The target is a HicB-like antitoxin domain-containing protein from Paenibacillaceae.

Target sequence: MKKEYCFPAVLDFTGRHIAITFPDLDEALSQADSVEQALQRASDVLRLTLESRMDDNEPIPTPTPLQLIELAAGQRTILVTCSLNEKIKYDKKTLTLPHDLNVAAEAAGINFSQILQRALREELEQQ

Starting nanobody, numbered sequentially along the chain: EVQLVESGGGLVKPGGSLRLSCAASGFTFSDYLMAWFRQAPGKEREFVSAILDDGITSYVDSVKGRFTISRDNAKNSLYLQMNSLRAEDTAVYYCAAGYFASSDSNPYDYWGQGTLVTVSS

Backbone model:
């Protein structure tokens, strides 16, 4: 059901805030004003980053082993975990739509699956 | 009122350079991580680069070595120096401010309106 992920993060204490970076995830940055906040924000940004990559079908790298992470003065590593639910199953549906609409949508390069999913989510949330 | 206003976009030939600027107002600039995103026609918005208030940076692999992010906290300004531009760099570039950097735009508090960069012969 849930899948656990564990990635190293680097905490940098040299600046005004604690900087949070992930050697394996370029877009996973944050900052914090205390160690307690840094731990929470590191977990949050890891989860959001992995969710976003999965939603966009982008690769999830293998975490760098701790012994390979080089640190500068004032830096420490931590291991950050998060749990993601393995919830999404994809089904195939065969649908019909007006011919003119289909031709126009194909010409515009529209992703039919993404549009359908967004519209269904919006409709279900209005209930 | 928070504003992020991008400028410096334009038409440039492949191999050329542009420097984007983002002027920020209405919040304490030095408290925020700043980022650039871009959106090509028909594609989802993608992460380009981010910079923390202390100068730590990150870049998407496709721009490493070509783009340089910087900030001037005294001027409330964010910059993106783009060198060796390629056709695939054509997009609307957005300035963003938040506490997280993610390929999903959801965690950012504030966004600019965007500036168009076209790389074409």
């Amino acid at each position: 059901m849930k899948k656990e992920y564990c990635f190293p993060a680097v905490l940098d204490f040299t600046g005004r805030h604690i900087a949070i970076t992930f050697p394996d995830l370029d877009e996973a940055l944050s900052q914090a004003d205390s160690v307690e906040q840094a731990l929470q924000r590191a977990s949050d940004v890891l989860r959001l980053t992995l969710e976003s990559r999965m939603d966009d079908n982008e690769p999830i790298p293998t975490p760098t082993p701790l012994q390979l992470i080089e640190l500068a003065a004032g830096q420490r590593t931590i291991l950050v975990t998060c749990s993601l639910n393995e919830k999404i199953k994809y089904d195939k549906k065969t649908l019909t739509l007006p011919h003119d609409l289909n031709v126009a949508a194909e010409a515009a390069g529209i992703n039919f699956s993404q549009i359908l999913q967004r519209a269904l989510r919006e409709e279900l949330e209005q209930q | 009122e928070v504003q992020l206003v991008e400028s410096g976009g334009g038409l440039v030939k492949p191999g050329g350079s542009l420097r984007l600027s983002c002027a920020a107002s209405g919040f304490t600039f030095s408290d925020y991580l700043m980022a650039w995103f871009r959106q090509a026609p028909g594609k989802e918005r993608e992460f380009v680069s981010a910079i923390l208030d202390d100068g730590i940076t990150s870049y998407v692999d496709s721009v490493k070595g070509r783009f340089t992010i910087s900030r001037d906290n005294a001027k409330n300004s964010l910059y993106l120096q783009m060198n060796s531009l390629r056709a695939e760099d054509t997009a609307v570039y957005y300035c963003a401010a938040g506490y997280f950097a993610s390929s999903d735009s959801n965690p950012y508090d504030y966004w600019g309106q965007g500036t168009l960069v076209t790389v074409s012969s």

Every structure, and every gain, loss or lack of change described here, is computed rather than measured.

Q: The starting nanobody is the first template, the design to beat. Its CDR2 residue Y59 only grazes target D26. What does Y59L do?

A: The rank is about the same, so the template stays. L59 has no lasting target contact, suggesting that this side chain contributes little.

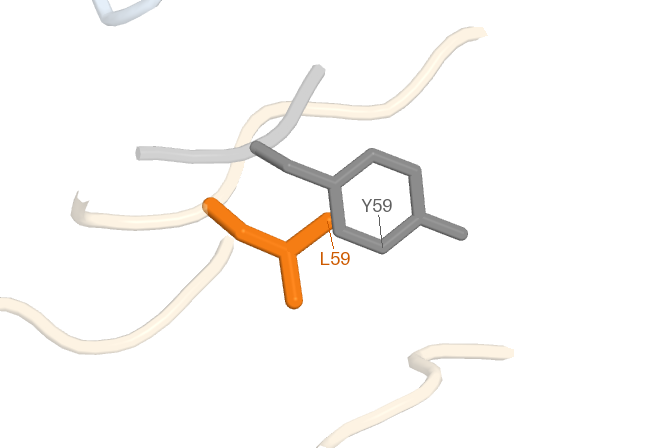
Y59L, with the old side chain gray and the new one orange; target residues, blue in other close-ups, are too distant to appear. The close-ups each come from a single predicted structure, whose polar contacts are dashed; the text counts only contacts that most of the models share.

Q: In CDR3, S102 brushes target E27, L48 and T49, while S103 hydrogen-bonds to target S52. What follows from S102K with S103T?

A: Predicted binding is essentially unchanged, and neither substitution is kept. Neither new residue holds a steady contact, though binder F100 now meets target L48. The bond to S52 appears dispensable.

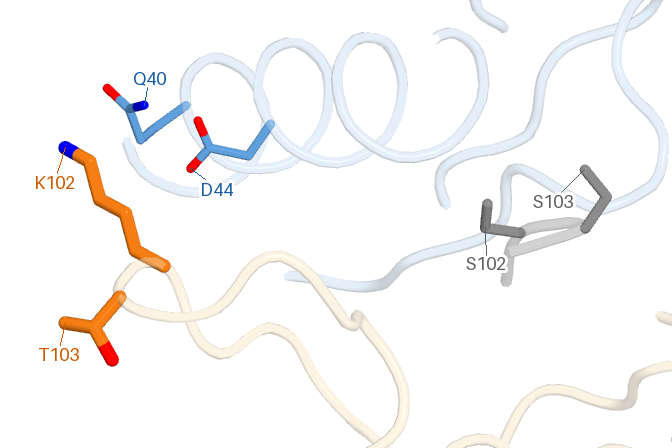
S102K and S103T, with the old binder overlaid on the new pose, near target Q40 and D44.

Q: Binder S103 still has its hydrogen bond to target S52. How does S103R fare?

A: It ranks far better and becomes the template. R103 forms salt bridges with target D26 and E58 and rests against E27. Binder S30 gains backbone hydrogen bonds to target H17 and Q31, and binder F100 reaches target L48. A long, positive side chain among acidic residues probably outweighs two losses: binder D31's salt bridge with target R16 and binder F47's contact with target E27.

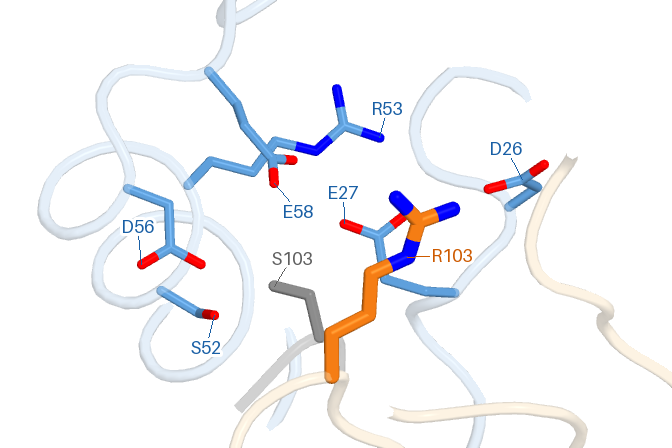
S103R with target D26, E27, S52, R53, D56 and E58.

Q: CDR2 residue S58 hydrogen-bonds to the backbone of target D26 and touches L29. CDR3 residue F100 lies against target R41, D44, V45 and L48. What happens with S58D plus F100P?

A: Predicted binding is far weaker, and the pair is dropped. No reliable pose emerges. Aspartate may repel target D26, and proline removes the aromatic ring while constraining the loop, but this step cannot separate their effects.

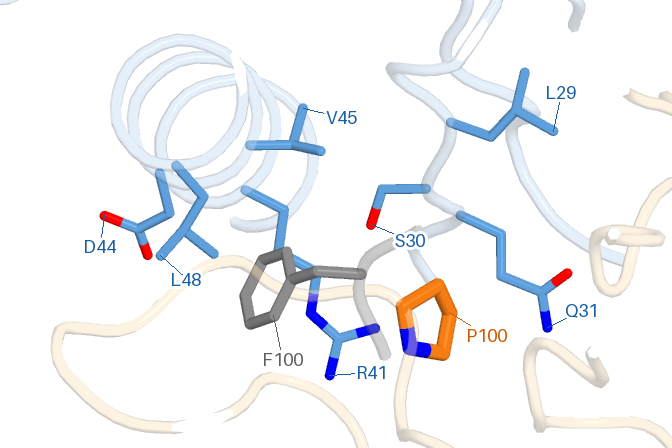
F100P, overlaid on the template's pose, with target R41, D44, V45 and L48.

Q: Binder S102 lightly touches target E27, L48 and S52. What is the effect of S102M?

A: The variant is a poorer predicted binder and is set aside. M102 settles against target L48, while binder F100 loses that contact. Binder D31 regains its salt bridge with target R16, and binder S30 loses its bond to target Q31. Methionine may be displacing a more useful neighbor.

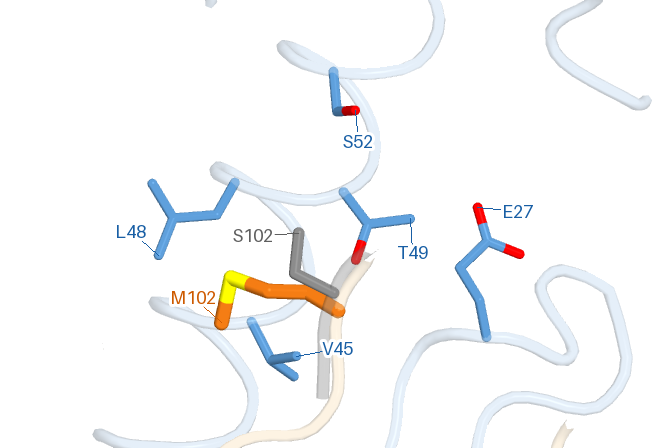
S102M with target E27, V45, L48, T49 and S52.

Q: A101, in CDR3, sits against target L29, and their backbones share a hydrogen bond. How does A101M compare?

A: It ranks far worse, so alanine stays. The complex cannot be modelled with confidence. Such a close backbone pairing plausibly leaves no room for a larger side chain.

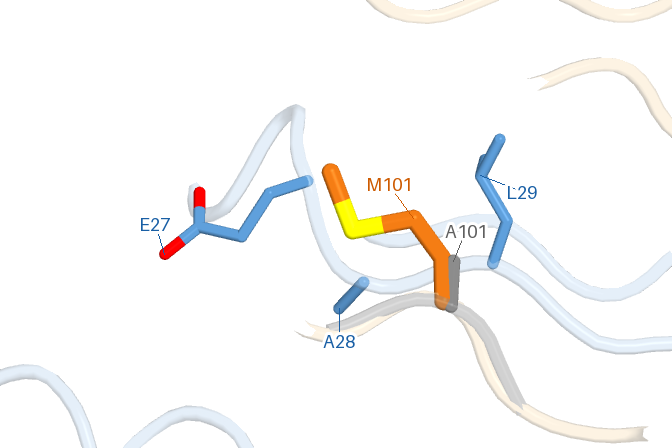
A101M, overlaid on the template's pose, with target E27, A28 and L29.

Q: Binder S102 remains in slight contact with target E27, L48 and S52. What about S102W?

A: Predicted binding is much weaker, and serine is retained. There is no trustworthy pose to inspect. The rigid indole may be harder to accommodate than flexible methionine or lysine, the latter tolerated alongside S103T in an earlier template.

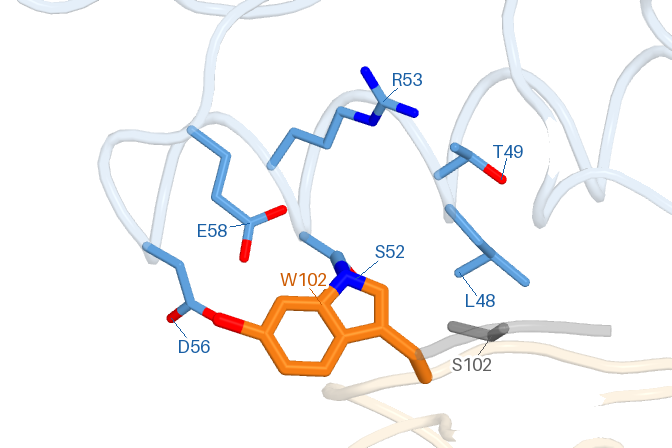
S102W with target L48, T49, S52, R53, D56 and E58.

Q: CDR2 residue D54 just reaches target A19. What does D54E change?

A: The rank hardly moves, and the template is unchanged. The longer E54 touches target G15 and hydrogen-bonds to the backbones of R16 and H17. The contacts do not explain why this brings no gain.

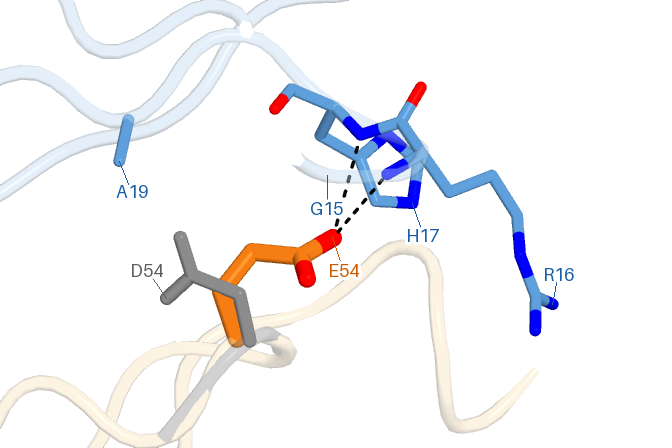
D54E with target G15, R16, H17 and A19.

Q: L52, in CDR2, nestles against target A19, L29 and S30. Where does L52Q rank?

A: Far worse, so leucine stays. Q52 still touches target L29 and hydrogen-bonds to the backbones of I20 and S30. Binder D31 gains a hydrogen bond to target H17, and binder L33 meets target L29. These additions probably fail to repay the cost of burying a polar amide in a largely nonpolar patch.

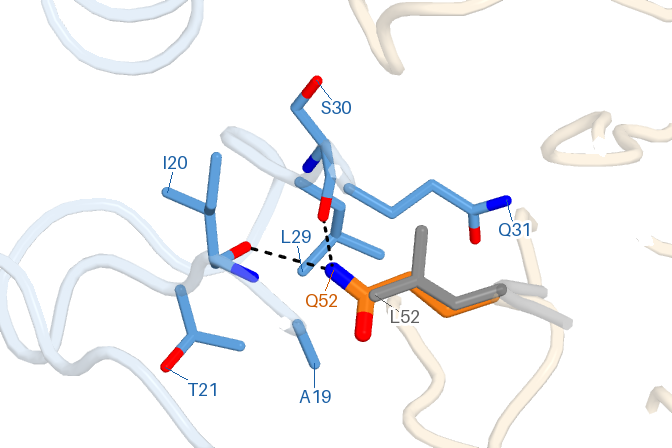
L52Q with target A19, I20, T21, L29, S30 and Q31.

Q: CDR1 residue L33 skims target L29, S30 and Q31, and CDR3 residue D104 skims target S52. What comes of L33V with D104K?

A: Predicted binding is far stronger, and both substitutions enter the template. K104 lies along target S52 and forms a salt bridge with D56. V33 only grazes target S30, and binder D31 gains a hydrogen bond to target H17. Reversing a charge beside an acidic surface is a plausible explanation, but neither substitution is tested alone.

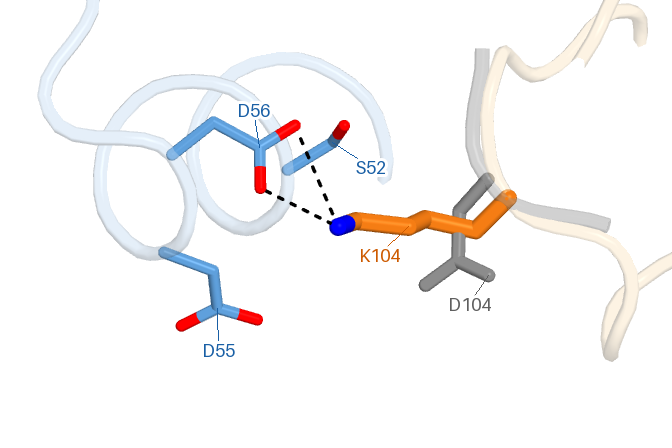
D104K with target S52, D55 and D56.

Q: CDR2 residue T57 makes only glancing contact with target L29. What does T57A do?

A: It gives a better predicted binder and is carried forward. A57 touches L29 just as lightly, so the contacts leave the gain unexplained.

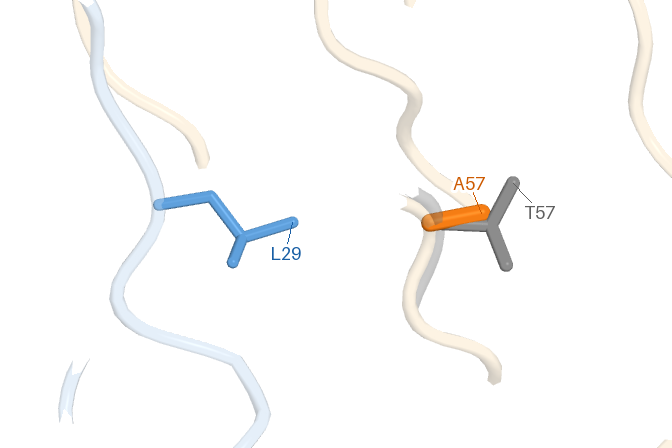
T57A beside target L29.

Q: Binder L52 still rests on target A19, L29 and S30. How does L52Y fare?

A: This is a far poorer predicted binder, and it is not kept. Y52 contacts target A19 and L29 but trades S30 for Q31. Taken with L52Q, this suggests that the patch prefers both the shape and the nonpolar character of leucine.

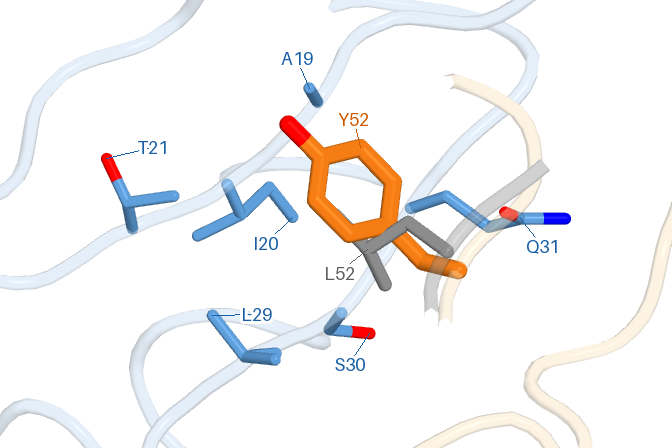
L52Y with target A19, I20, T21, L29, S30 and Q31.

Q: CDR1 residue Y32 brushes target Q31, and binder A101 pairs its backbone with that of target L29. What happens with Y32H plus A101Y?

A: The pair ranks far worse and is discarded. Its placement on the target is uncertain. Crowding at binder position 101 would fit the A101M result, although Y32H may contribute.

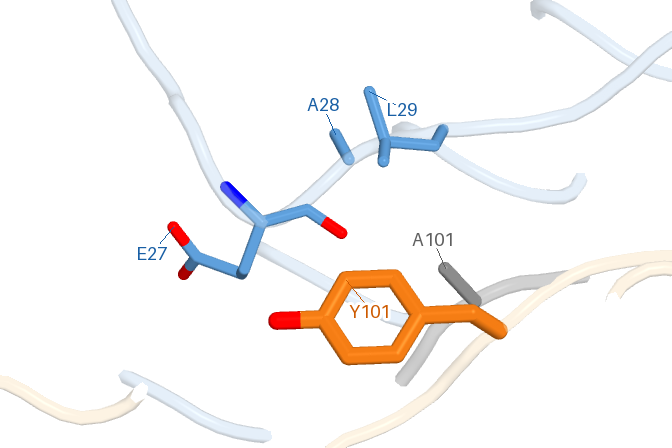
A101Y, overlaid on the template's pose, with target E27, A28 and L29.

Q: Binder A101 retains its packing and backbone bond with target L29. What is the effect of A101T?

A: Predicted binding is far weaker, so the template stands. The pose shifts, leaving T101 away from target L29 and only faintly touching R41, while binder R103 loses its salt bridge with target D26. Even a small branched side chain seems too much here.

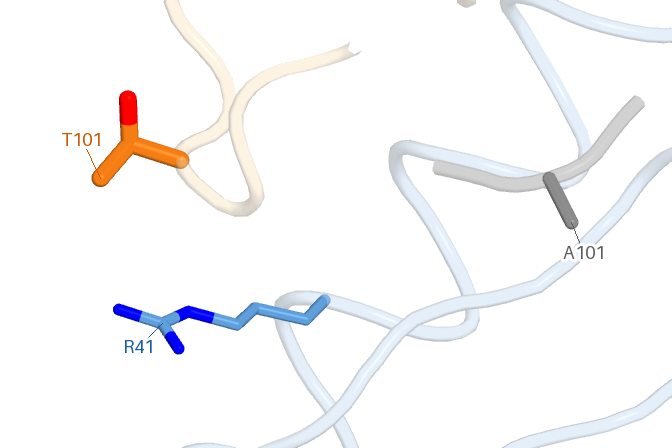
A101T, with the old binder overlaid on the new pose, near target R41.

Q: Binder S30, in CDR1, has a backbone hydrogen bond with target Q31, and binder F100 covers target R41, D44, V45 and L48. What do S30N and F100Y do together?

A: Predicted binding stays about level, and neither is adopted. Both positions keep their contacts, and Y100 adds a hydrogen bond to target D44. The ring probably matters more than the added hydroxyl.

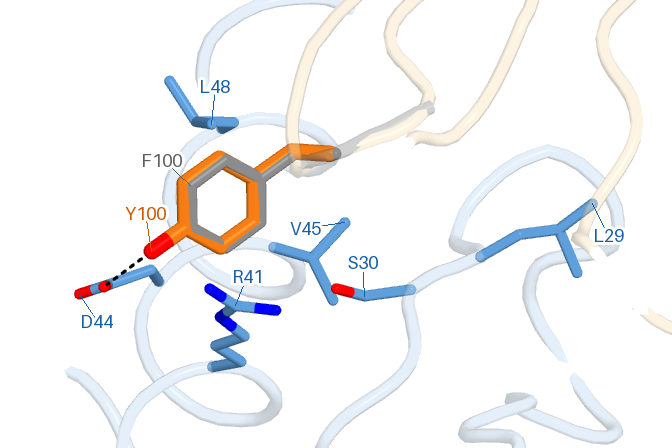
F100Y with target L29, S30, R41, D44, V45 and L48.

The best design overall carries L33V, T57A, S103R and D104K. It ranks far better than the start, and its interface is predicted with confidence.

Final sequence: EVQLVESGGGLVKPGGSLRLSCAASGFTFSDYVMAWFRQAPGKEREFVSAILDDGIASYVDSVKGRFTISRDNAKNSLYLQMNSLRAEDTAVYYCAAGYFASRKSNPYDYWGQGTLVTVSS

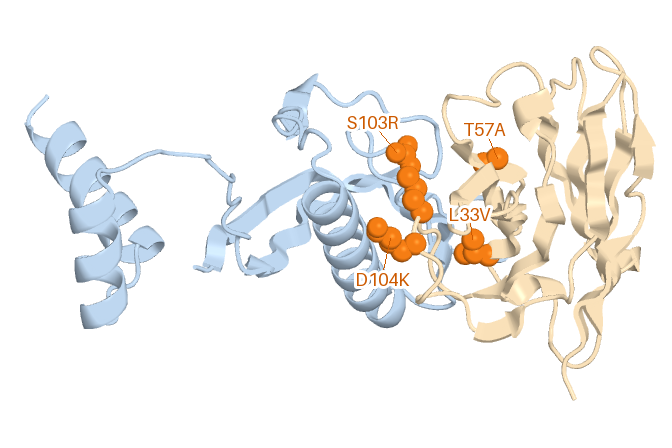
The final complex, with the target pale blue, the binder pale orange and the side chains that differ from the start as orange spheres.

Against this target, the predictions favor positive charge facing the acidic surface. In the final model, binder R103 forms salt bridges with target D26, E27 and E58, and framework K64 also pairs with D26. Binder K104 reaches target D56, though its benefit is seen only together with L33V.

They also favor a close fit around target L29: leucine at binder position 52, and alanine at 101, where the two backbones meet. Binder position 100 suits an aromatic ring, phenylalanine or apparently tyrosine, against the target helix bearing R41, D44, V45 and L48. Binder S30, D31 and D53 supply hydrogen bonds around target H17 and Q31. Alanine is preferred to threonine at binder position 57, for no evident reason.

On the binder, the predictions argue against enlarging A101, replacing L52 with glutamine or tyrosine, placing methionine or tryptophan at 102, and combining S58D with F100P. Extra hydrogen bonds alone do not ensure stronger predicted binding.